# Side-chain substitutions in a nanobody directed at a streptococcal TIGR04540 family protein

A glutamate flanked by two tyrosines is the most distinctive residue of the site examined here, on a TIGR04540 family protein from Streptococcus. It lies in a loop near the N-terminus, beside a helical surface where a valine sits among mostly acidic neighbors. The binder was a 126-residue nanobody (VHH).

Target sequence: MSSIFDKYEYVAYPATVLTLTSELRVIIDDYREGKLDNREIEEIILFYANNNKEKLFDEDELNITVQRKLGKQRLNVLRNILKNNQK

Starting nanobody: DVQLVESGGGLVQAGGSLRVSCAASGRTSSIYSTGWFRQAPGKEREFVAAIRWIDGFTYYADSVKGRFTISRDSAKNTVYLQMNSLKPEDTAVYYCAANPGPYRLSKPDLDDGIYWGQGTQVTVSS

Backbone model:
């Protein structure tokens, strides 16, 4: 399997909104520290948007727990990635 | 700096069980995951198991899956490898490895700043 989750120790299917949010914090912090490149973080975020939709979104908006727990800077990173991949 | 000390190795009969431990000290807040590798004489070092510290996510080499269990005691900064149903081919020096980054230990890159212990011998007699 050539999934990004074969290369990195991130959880592909977090069980709850809280565990998804915790994973997003770790992933975005790793990206900001240069441990992930732009393509890699995009791939991971889009995977979550497609495969964890019910936890990441509440209808057409990001889940309020995700918004509150990420903080402004991480949330901006997440929103930019989702916007740039407008499908 | 992170220091790793393995313990618990020894001689055990085939079919038996053994638990090895890896105690971490120093700047342990920099540890992302801890894992075990092993090296038999004349063979390359191979990945055995790993556990991510923040939530306990685990993964294993196929050769030990179902027989070995990795776990941790976060209060003691210690990781354990419980080895059951041991076979003579499990004979090796078992090395603890601490990974400061999110890279999977099953895809080893020795230049990624991995911290290594000195190893503990496990010998499984037939």
């Amino acid at each position: 399997m050539s999934s990004i989750f074969d290369k990195y120790e991130y959880v592909a299917y977090p069980a709850t909104v809280l565990t998804l949010t915790s994973e997003l914090r770790v992933i975005i912090d790793d990206y900001r520290e240069g441990k992930l490149d732009n393509r890699e973080i995009e791939e991971i975020i889009l995977f979550y948007a497609n495969n964890n939709k019910e936890k990441l979104f509440d209808e057409d908006e990001l889940n309020i727990t995700v918004q509150r727990k990420l903080g402004k800077q991480r949330l901006n990173v997440l929103r930019n990635i989702l916007k740039n991949n407008q499908k | 700096d992170v220091q790793l000390v393995e313990s618990g190795g020894g001689l055990v009969q085939a079919g038996g069980s053994l638990r090895v431990s890896c105690a971490a000290s120093g700047r342990t807040s920099s540890i992302y995951s801890t894992g075990w590798f092993r090296q038999a004489p004349g063979k390359e070092r191979e990945f055995v198991a790993a556990i991510r510290w923040i939530d306990g996510f685990t993964y294993y080499a196929d050769s030990v899956k179902g027989r070995f269990t990795i776990s941790r005691d976060s209060a003691k900064n210690t990781v354990y490898l419980q080895m059951n149903s041991l076979k003579p081919e499990d004979t090796a020096v078992y090395y603890c490895a601490a990974n400061p980054g999110p890279y999977r230990l099953s895809k080893p890159d020795l230049d990624d700043g991995i911290y290594w212990g000195q190893g503990t011998q496990v010998t499984v007699s037939s």

All structures and outcomes described here came from computation, and no affinity was measured. Each candidate was built on the running best and compared with it. Residues are numbered sequentially along each chain, without an antibody numbering scheme. The starting design could not be placed on the target with confidence.

## P102K

Predicted affinity fell with P102K, which exchanged a rigid proline in the binder's CDR3 for a flexible, positively charged lysine. Neither version had a dependable pose, so no contact could account for the decline. The starting design remained the running best.

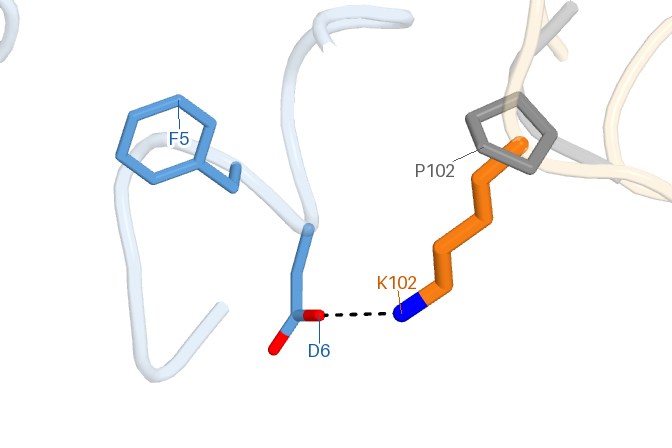
P102K near target F5 and D6, with the old binder laid onto the new pose and, as in all close-ups, the old side chain gray, the new one orange and target residues blue. These views use one predicted model apiece and draw its polar contacts as dashes; the text counts only contacts that most of the models share.

## Y59E

Y59E, in CDR2, was expected to hurt binding. A small acidic group replaced an aromatic ring, but the binder's placement was uncertain both before and after, leaving the result without a structural explanation. The tyrosine was kept.

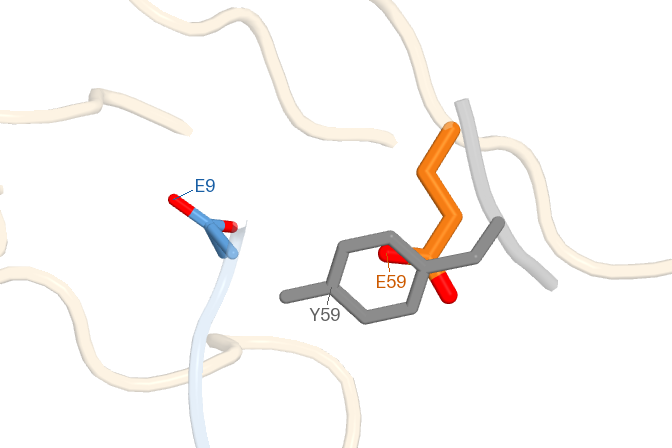
Y59E shown with target E9.

## L105D

With L105D, predicted affinity was lower than that of the starting design. This substitution put a negative charge at a hydrophobic CDR3 position. Again, neither complex was defined well enough to show why, and the candidate was set aside.

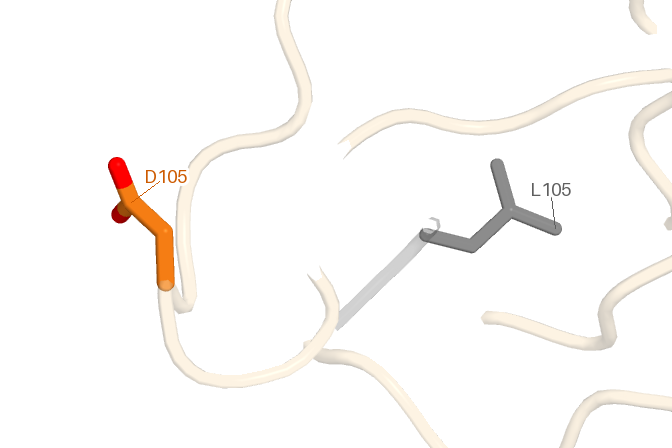
L105D, with the old binder laid onto the new pose and no target residue close enough to draw.

## P100D

Predicted affinity rose with P100D, also in CDR3. The binder now adopted a credible pose, although the aspartate itself made no persistent contact with the target. Its effect was therefore probably indirect: removing proline's backbone constraint, or adding a polar side chain, may have let the loop take a more suitable shape. This candidate became the running best.

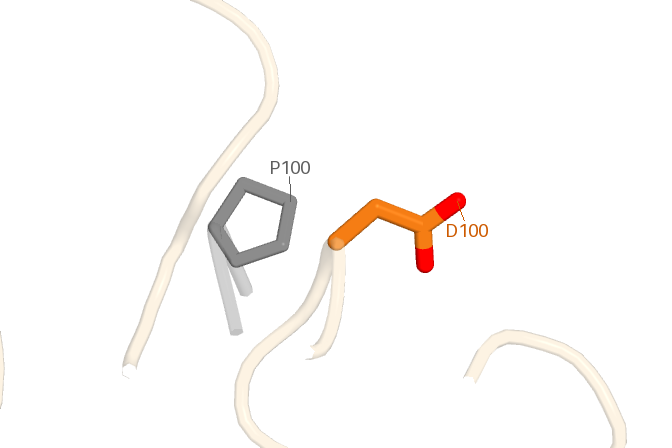
P100D, with no target residue close enough to draw.

## Y59K

Y59K was expected to hurt binding greatly. In the running best, the binder's Y59 rested against target E9, the loop glutamate. Lysine might have seemed a natural partner for that acid, yet the pose became unreliable. Since glutamate had also fared poorly here, the position appeared to favor the broad tyrosine side chain over a charge of either sign. Y59 stayed.

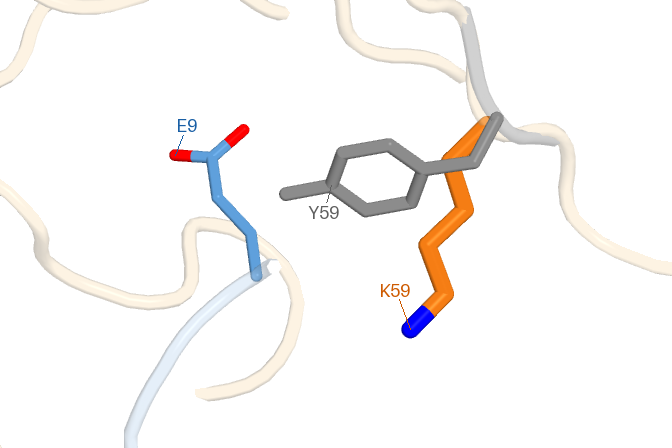
Y59K beside target E9, with the variant laid onto the earlier design's pose.

## Y32E

Predicted affinity fell sharply with Y32E in CDR1. The binder's tyrosine had lain against target E9 and D30 and formed a hydrogen bond to D30, whereas the glutamate variant had no well-defined pose. The substitution removed a ring and a hydrogen-bond donor while bringing negative charge toward acidic residues, and any of these changes could have contributed. It was not retained.

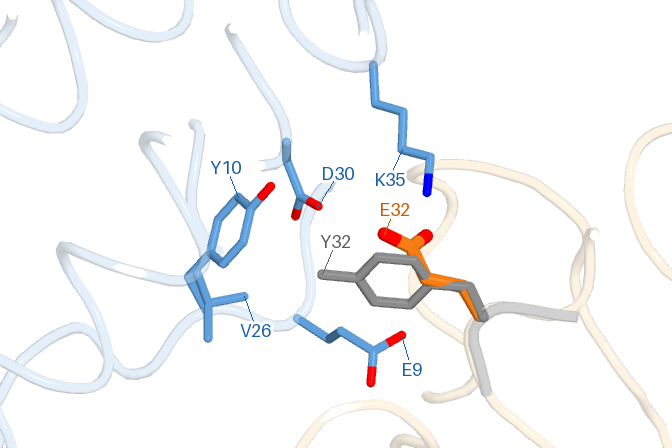
Y32E among target E9, Y10, V26, D30 and K35, with the variant laid onto the earlier design's pose.

## W53R+L105W

Together, W53R in CDR2 and L105W in CDR3 were expected to help binding. Position 53 had no lasting target contact as either tryptophan or arginine. At position 105, leucine had likewise had none, but the tryptophan residue formed a backbone hydrogen bond with target E9.

The surrounding contacts also shifted. Binder R104 gained a salt bridge to E9, while Y32 lost its contact with E9, S33 lost its hydrogen bond to the same residue, and Y103 no longer leaned on target K7. Pairing the glutamate with an arginine plausibly outweighed those losses, but this comparison could not divide the credit between the substitutions. Both were carried forward.

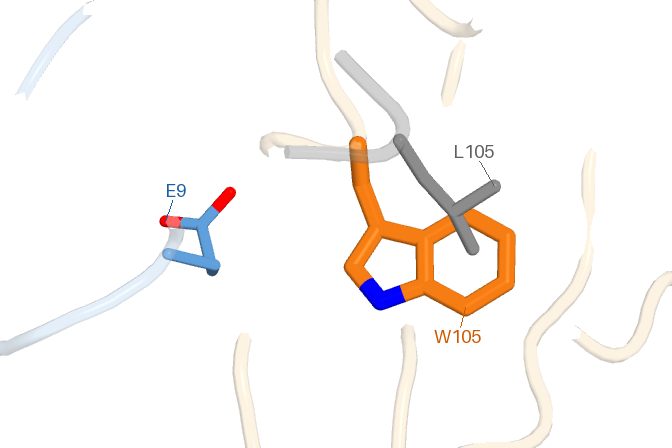
L105W shown with target E9.

## Y32F

Y32F left predicted affinity far lower. The binder's Y32 had been hydrogen-bonded to target D30 and nestled against D30 and K35. Phenylalanine kept the ring and lacked only the hydroxyl, yet confidence in the pose was lost. This pointed to the hydroxyl's bond with D30 as an important anchor that aromatic bulk alone could not replace. The running best was unchanged.

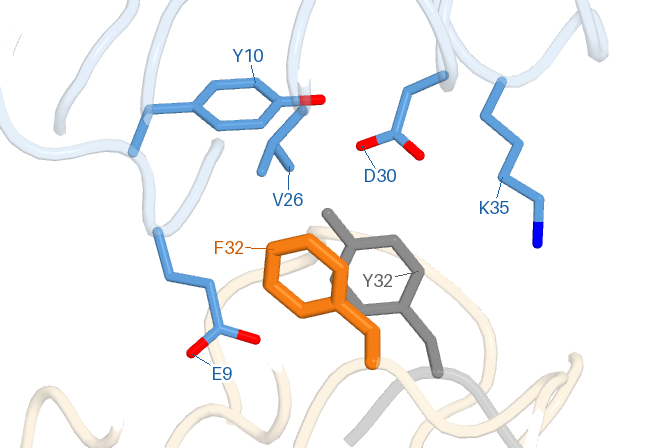
Y32F among target E9, Y10, V26, D30 and K35.

## I54F

A large fall in predicted affinity followed I54F in CDR2. Both isoleucine and phenylalanine touched V26 on the target helix, so the larger side chain found no new partner. Elsewhere, binder R104 lost its packing against target K7. These modest differences did not fully explain the size of the fall, but extra hydrophobic surface alone brought no predicted benefit. The substitution was discarded.

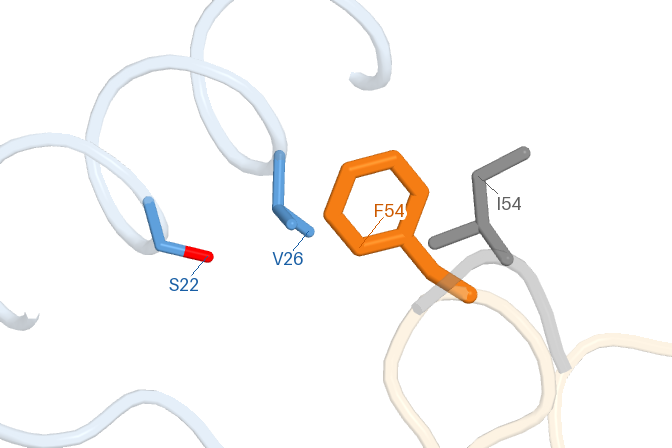
I54F beside target S22 and V26.

## Y32D

Y32D was expected to hurt binding severely. The tyrosine's hydrogen bond to target D30 and its contacts with D30 and K35 gave way to an uncertain pose. Aspartate is short and, when ionized, cannot donate a side-chain hydrogen bond to another carboxylate. Glutamate and phenylalanine also lack such a donor, which offered a common explanation for all three results at this position. Y32 was preserved.

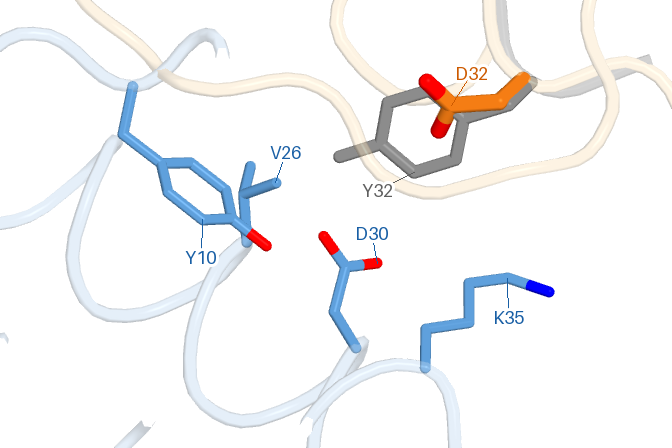
Y32D among target Y10, V26, D30 and K35, with the variant laid onto the earlier design's pose.

## I54Y

Predicted affinity was higher with I54Y. Where isoleucine had reached only target V26, tyrosine lay along R25, V26 and D29 and formed a hydrogen bond to D29. Phenylalanine had offered the same ring without these gains, so the hydroxyl was the likely difference. Tyrosine suited this part of the helix because it could cover the nonpolar valine while presenting a polar tip to the nearby aspartate. The candidate became the running best.

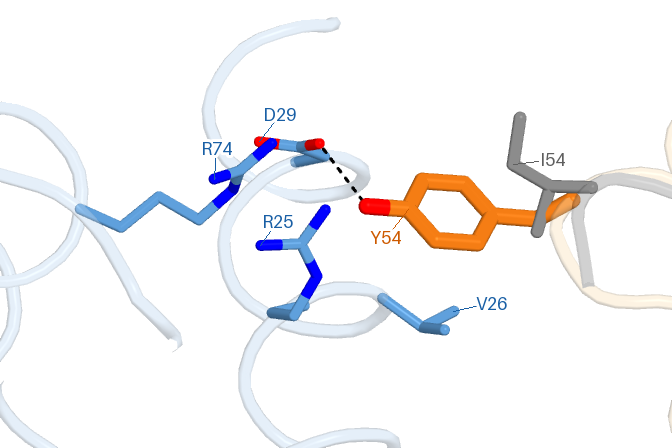
I54Y among target R25, V26, D29 and R74.

## G101L

With G101L in CDR3, predicted affinity fell steeply. The binder's glycine had only grazed target K35, and the leucine variant could not be positioned reliably. So slight a contact was unlikely to explain the loss. More plausibly, the loop needed glycine's backbone freedom or had no room for a branched side chain. G101 remained.

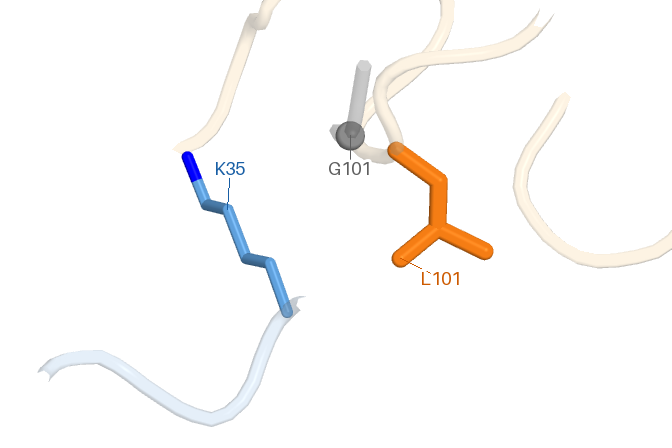
G101L beside target K35.

## Y103F

Y103F, a conservative substitution in CDR3, was expected to hurt binding considerably. Binder Y103 had rested against target Y8, a contact that phenylalanine could in principle have maintained, but the variant had no trustworthy pose. The tyrosine had shown no hydrogen bond to the target, so the contacts did not explain this apparent need for its hydroxyl. The candidate was dropped.

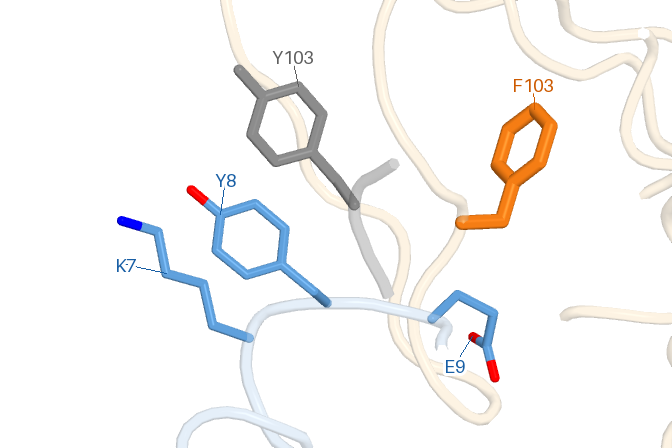
Y103F near target K7, Y8 and E9, with the variant laid onto the earlier design's pose.

## W105L

Predicted affinity fell when W105L restored the original CDR3 leucine. The backbone hydrogen bond with target E9 survived, but other contacts were rearranged. Binder S33 and Y59 gained hydrogen bonds to E9, and R52 gained one to its backbone. Meanwhile, Y59 lost its bond to the E9 backbone, Y32 lost contact with target K35, and Y54 no longer lay against target D29.

The new hydrogen bonds evidently did not compensate. Because R53 was still present, this reversal showed that tryptophan made a contribution of its own in this design, perhaps by seating the binder so that Y32 and Y54 fitted the target better. W105 was kept.

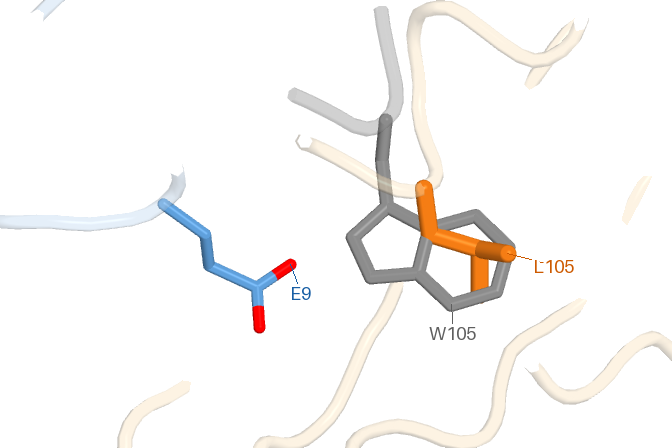
W105L shown with target E9.

## R52G

R52G, in CDR2, gave a much lower predicted affinity. The binder's arginine had formed a salt bridge with target E23 and lain against V26, matching both the charged and the nonpolar parts of the helix. Glycine could do neither, and the pose became doubtful. Loss of these interactions was the simplest explanation, although added loop flexibility may have contributed. R52 was retained.

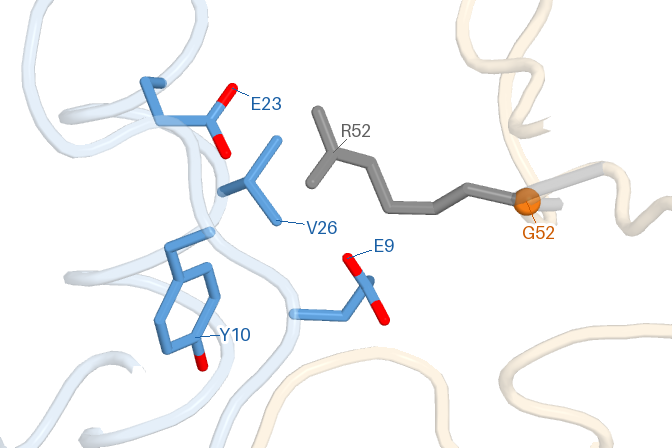
R52G among target E9, Y10, E23 and V26, with the variant laid onto the earlier design's pose.

## Y54W

Y54W was expected to hurt binding substantially. Tryptophan still touched target V26 and D29, but the tyrosine's contact with R25 and its hydrogen bond to D29 were gone. The indole ring has a donor of its own, though apparently not one placed to reach the aspartate. Of the residues tried at this CDR2 position, only tyrosine made that bond, and it stayed in the running best.

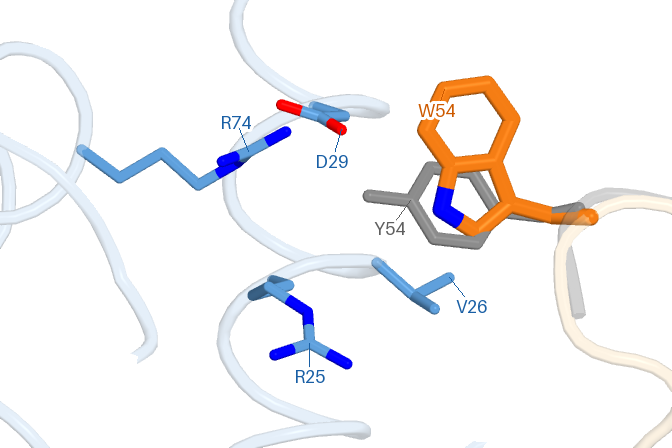
Y54W among target R25, V26, D29 and R74.

## W105H

Predicted affinity was far lower with W105H. The binder's W105 had made a backbone hydrogen bond with target E9, whereas the histidine variant had no settled pose. That bond alone did not explain the preference, since leucine had also supported it. Taken with the leucine and aspartate results, the outcome suggested that a large, mostly nonpolar side chain helped to organize this part of CDR3. The substitution was not adopted.

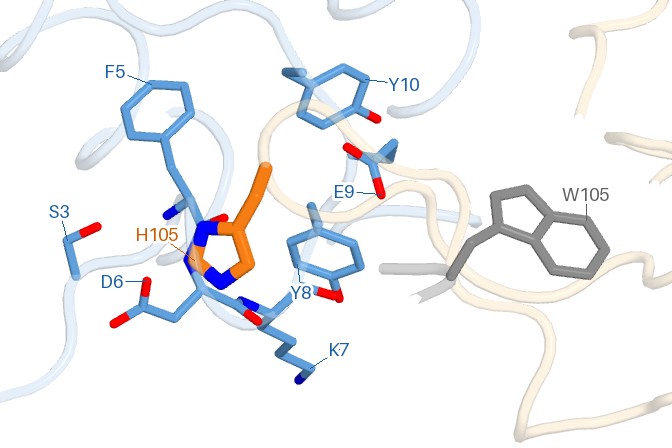
W105H near target S3, F5, D6, K7, Y8, E9 and Y10, with the variant laid onto the earlier design's pose.

## F57Y

F57Y left predicted affinity essentially unchanged. Both rings sat against target V11, and the added hydroxyl found no hydrogen-bond partner on the target. In contrast to positions 32 and 54, this CDR2 position seemed indifferent to the hydroxyl. The running best kept its phenylalanine.

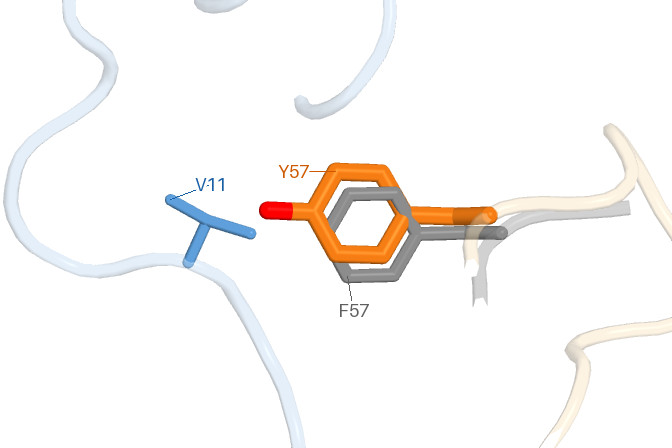
F57Y beside target V11.

## F57R

Predicted affinity rose with F57R. Arginine maintained the contact with target V11, presumably through the nonpolar portion of its side chain, while binder Y59 lost its hydrogen bond to the E9 backbone. No new contact explained the gain. A positive charge may have suited the neighborhood of target E23, which the binder's own D55 also approached, but R57 showed no salt bridge. The substitution was carried forward.

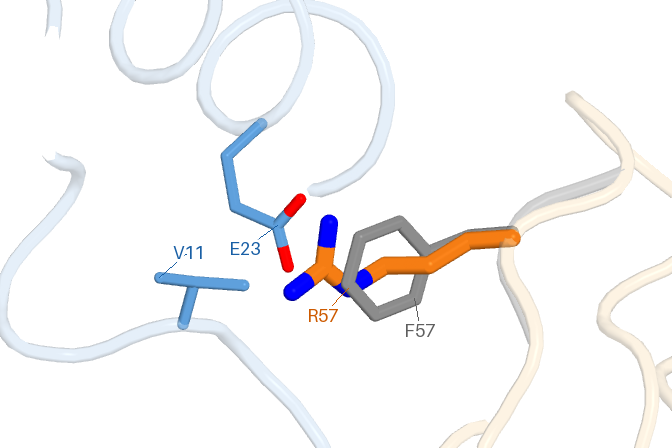
F57R near target V11 and E23.

## The resulting design

The best design overall carried P100D+W53R+L105W+I54Y+F57R. Its predicted affinity was far higher than that of the starting nanobody, and its interface was modelled with confidence.

Final nanobody: DVQLVESGGGLVQAGGSLRVSCAASGRTSSIYSTGWFRQAPGKEREFVAAIRRYDGRTYYADSVKGRFTISRDSAKNTVYLQMNSLKPEDTAVYYCAANDGPYRWSKPDLDDGIYWGQGTQVTVSS

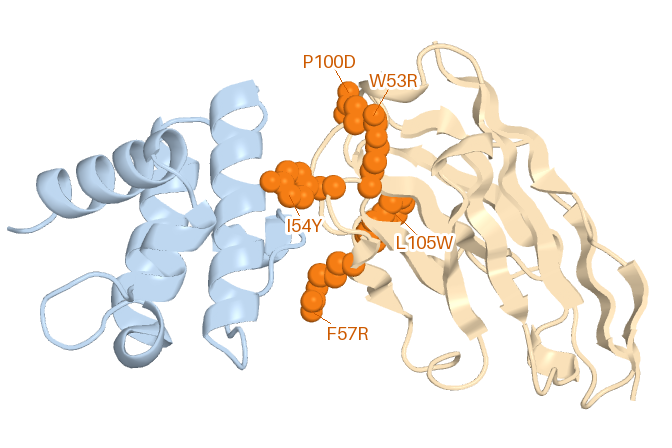
The whole final complex, with the target pale blue, the binder pale orange and the side chains that differ from the start shown as orange spheres.

## What the target wants from a binder

Along the target helix, the predictions favored side chains that combined packing with a well-placed polar group. Binder Y32 bonded to D30 and touched K35, Y54 covered V26 and bonded to D29, and R52 paired with E23 while also contacting V26. Nearby, target V11 accepted either an aromatic ring or arginine at binder position 57, with arginine preferred. Binder D55 remained close to the like-charged E23, a possible liability that was not tested.

Around target E9, the modelled interface relied largely on CDR3. Binder P102 lay against Y8, Y10 and K35 and made a backbone-to-backbone hydrogen bond with E9, while Y103 rested on Y8. R104 formed a salt bridge with E9, bonded to the backbones of F5 and K7, and also touched D6 and Y8. W105 added a backbone hydrogen bond with E9, against which Y59 of CDR2 also rested. The predictions favored keeping this arrangement, together with D100 and G101, which probably served to shape the loop.

They disfavored acids at binder position 32, either charge at 59, removal of the arginine at 52, bulk at 101, lysine at 102 and smaller residues at 105. Aromatic residues were not interchangeable: phenylalanine fell far short of tyrosine at 32, 54 and 103, as did tryptophan at 54. Above all, the predictions favored meeting this target's acidic residues with tyrosine hydroxyls and arginines positioned to reach them.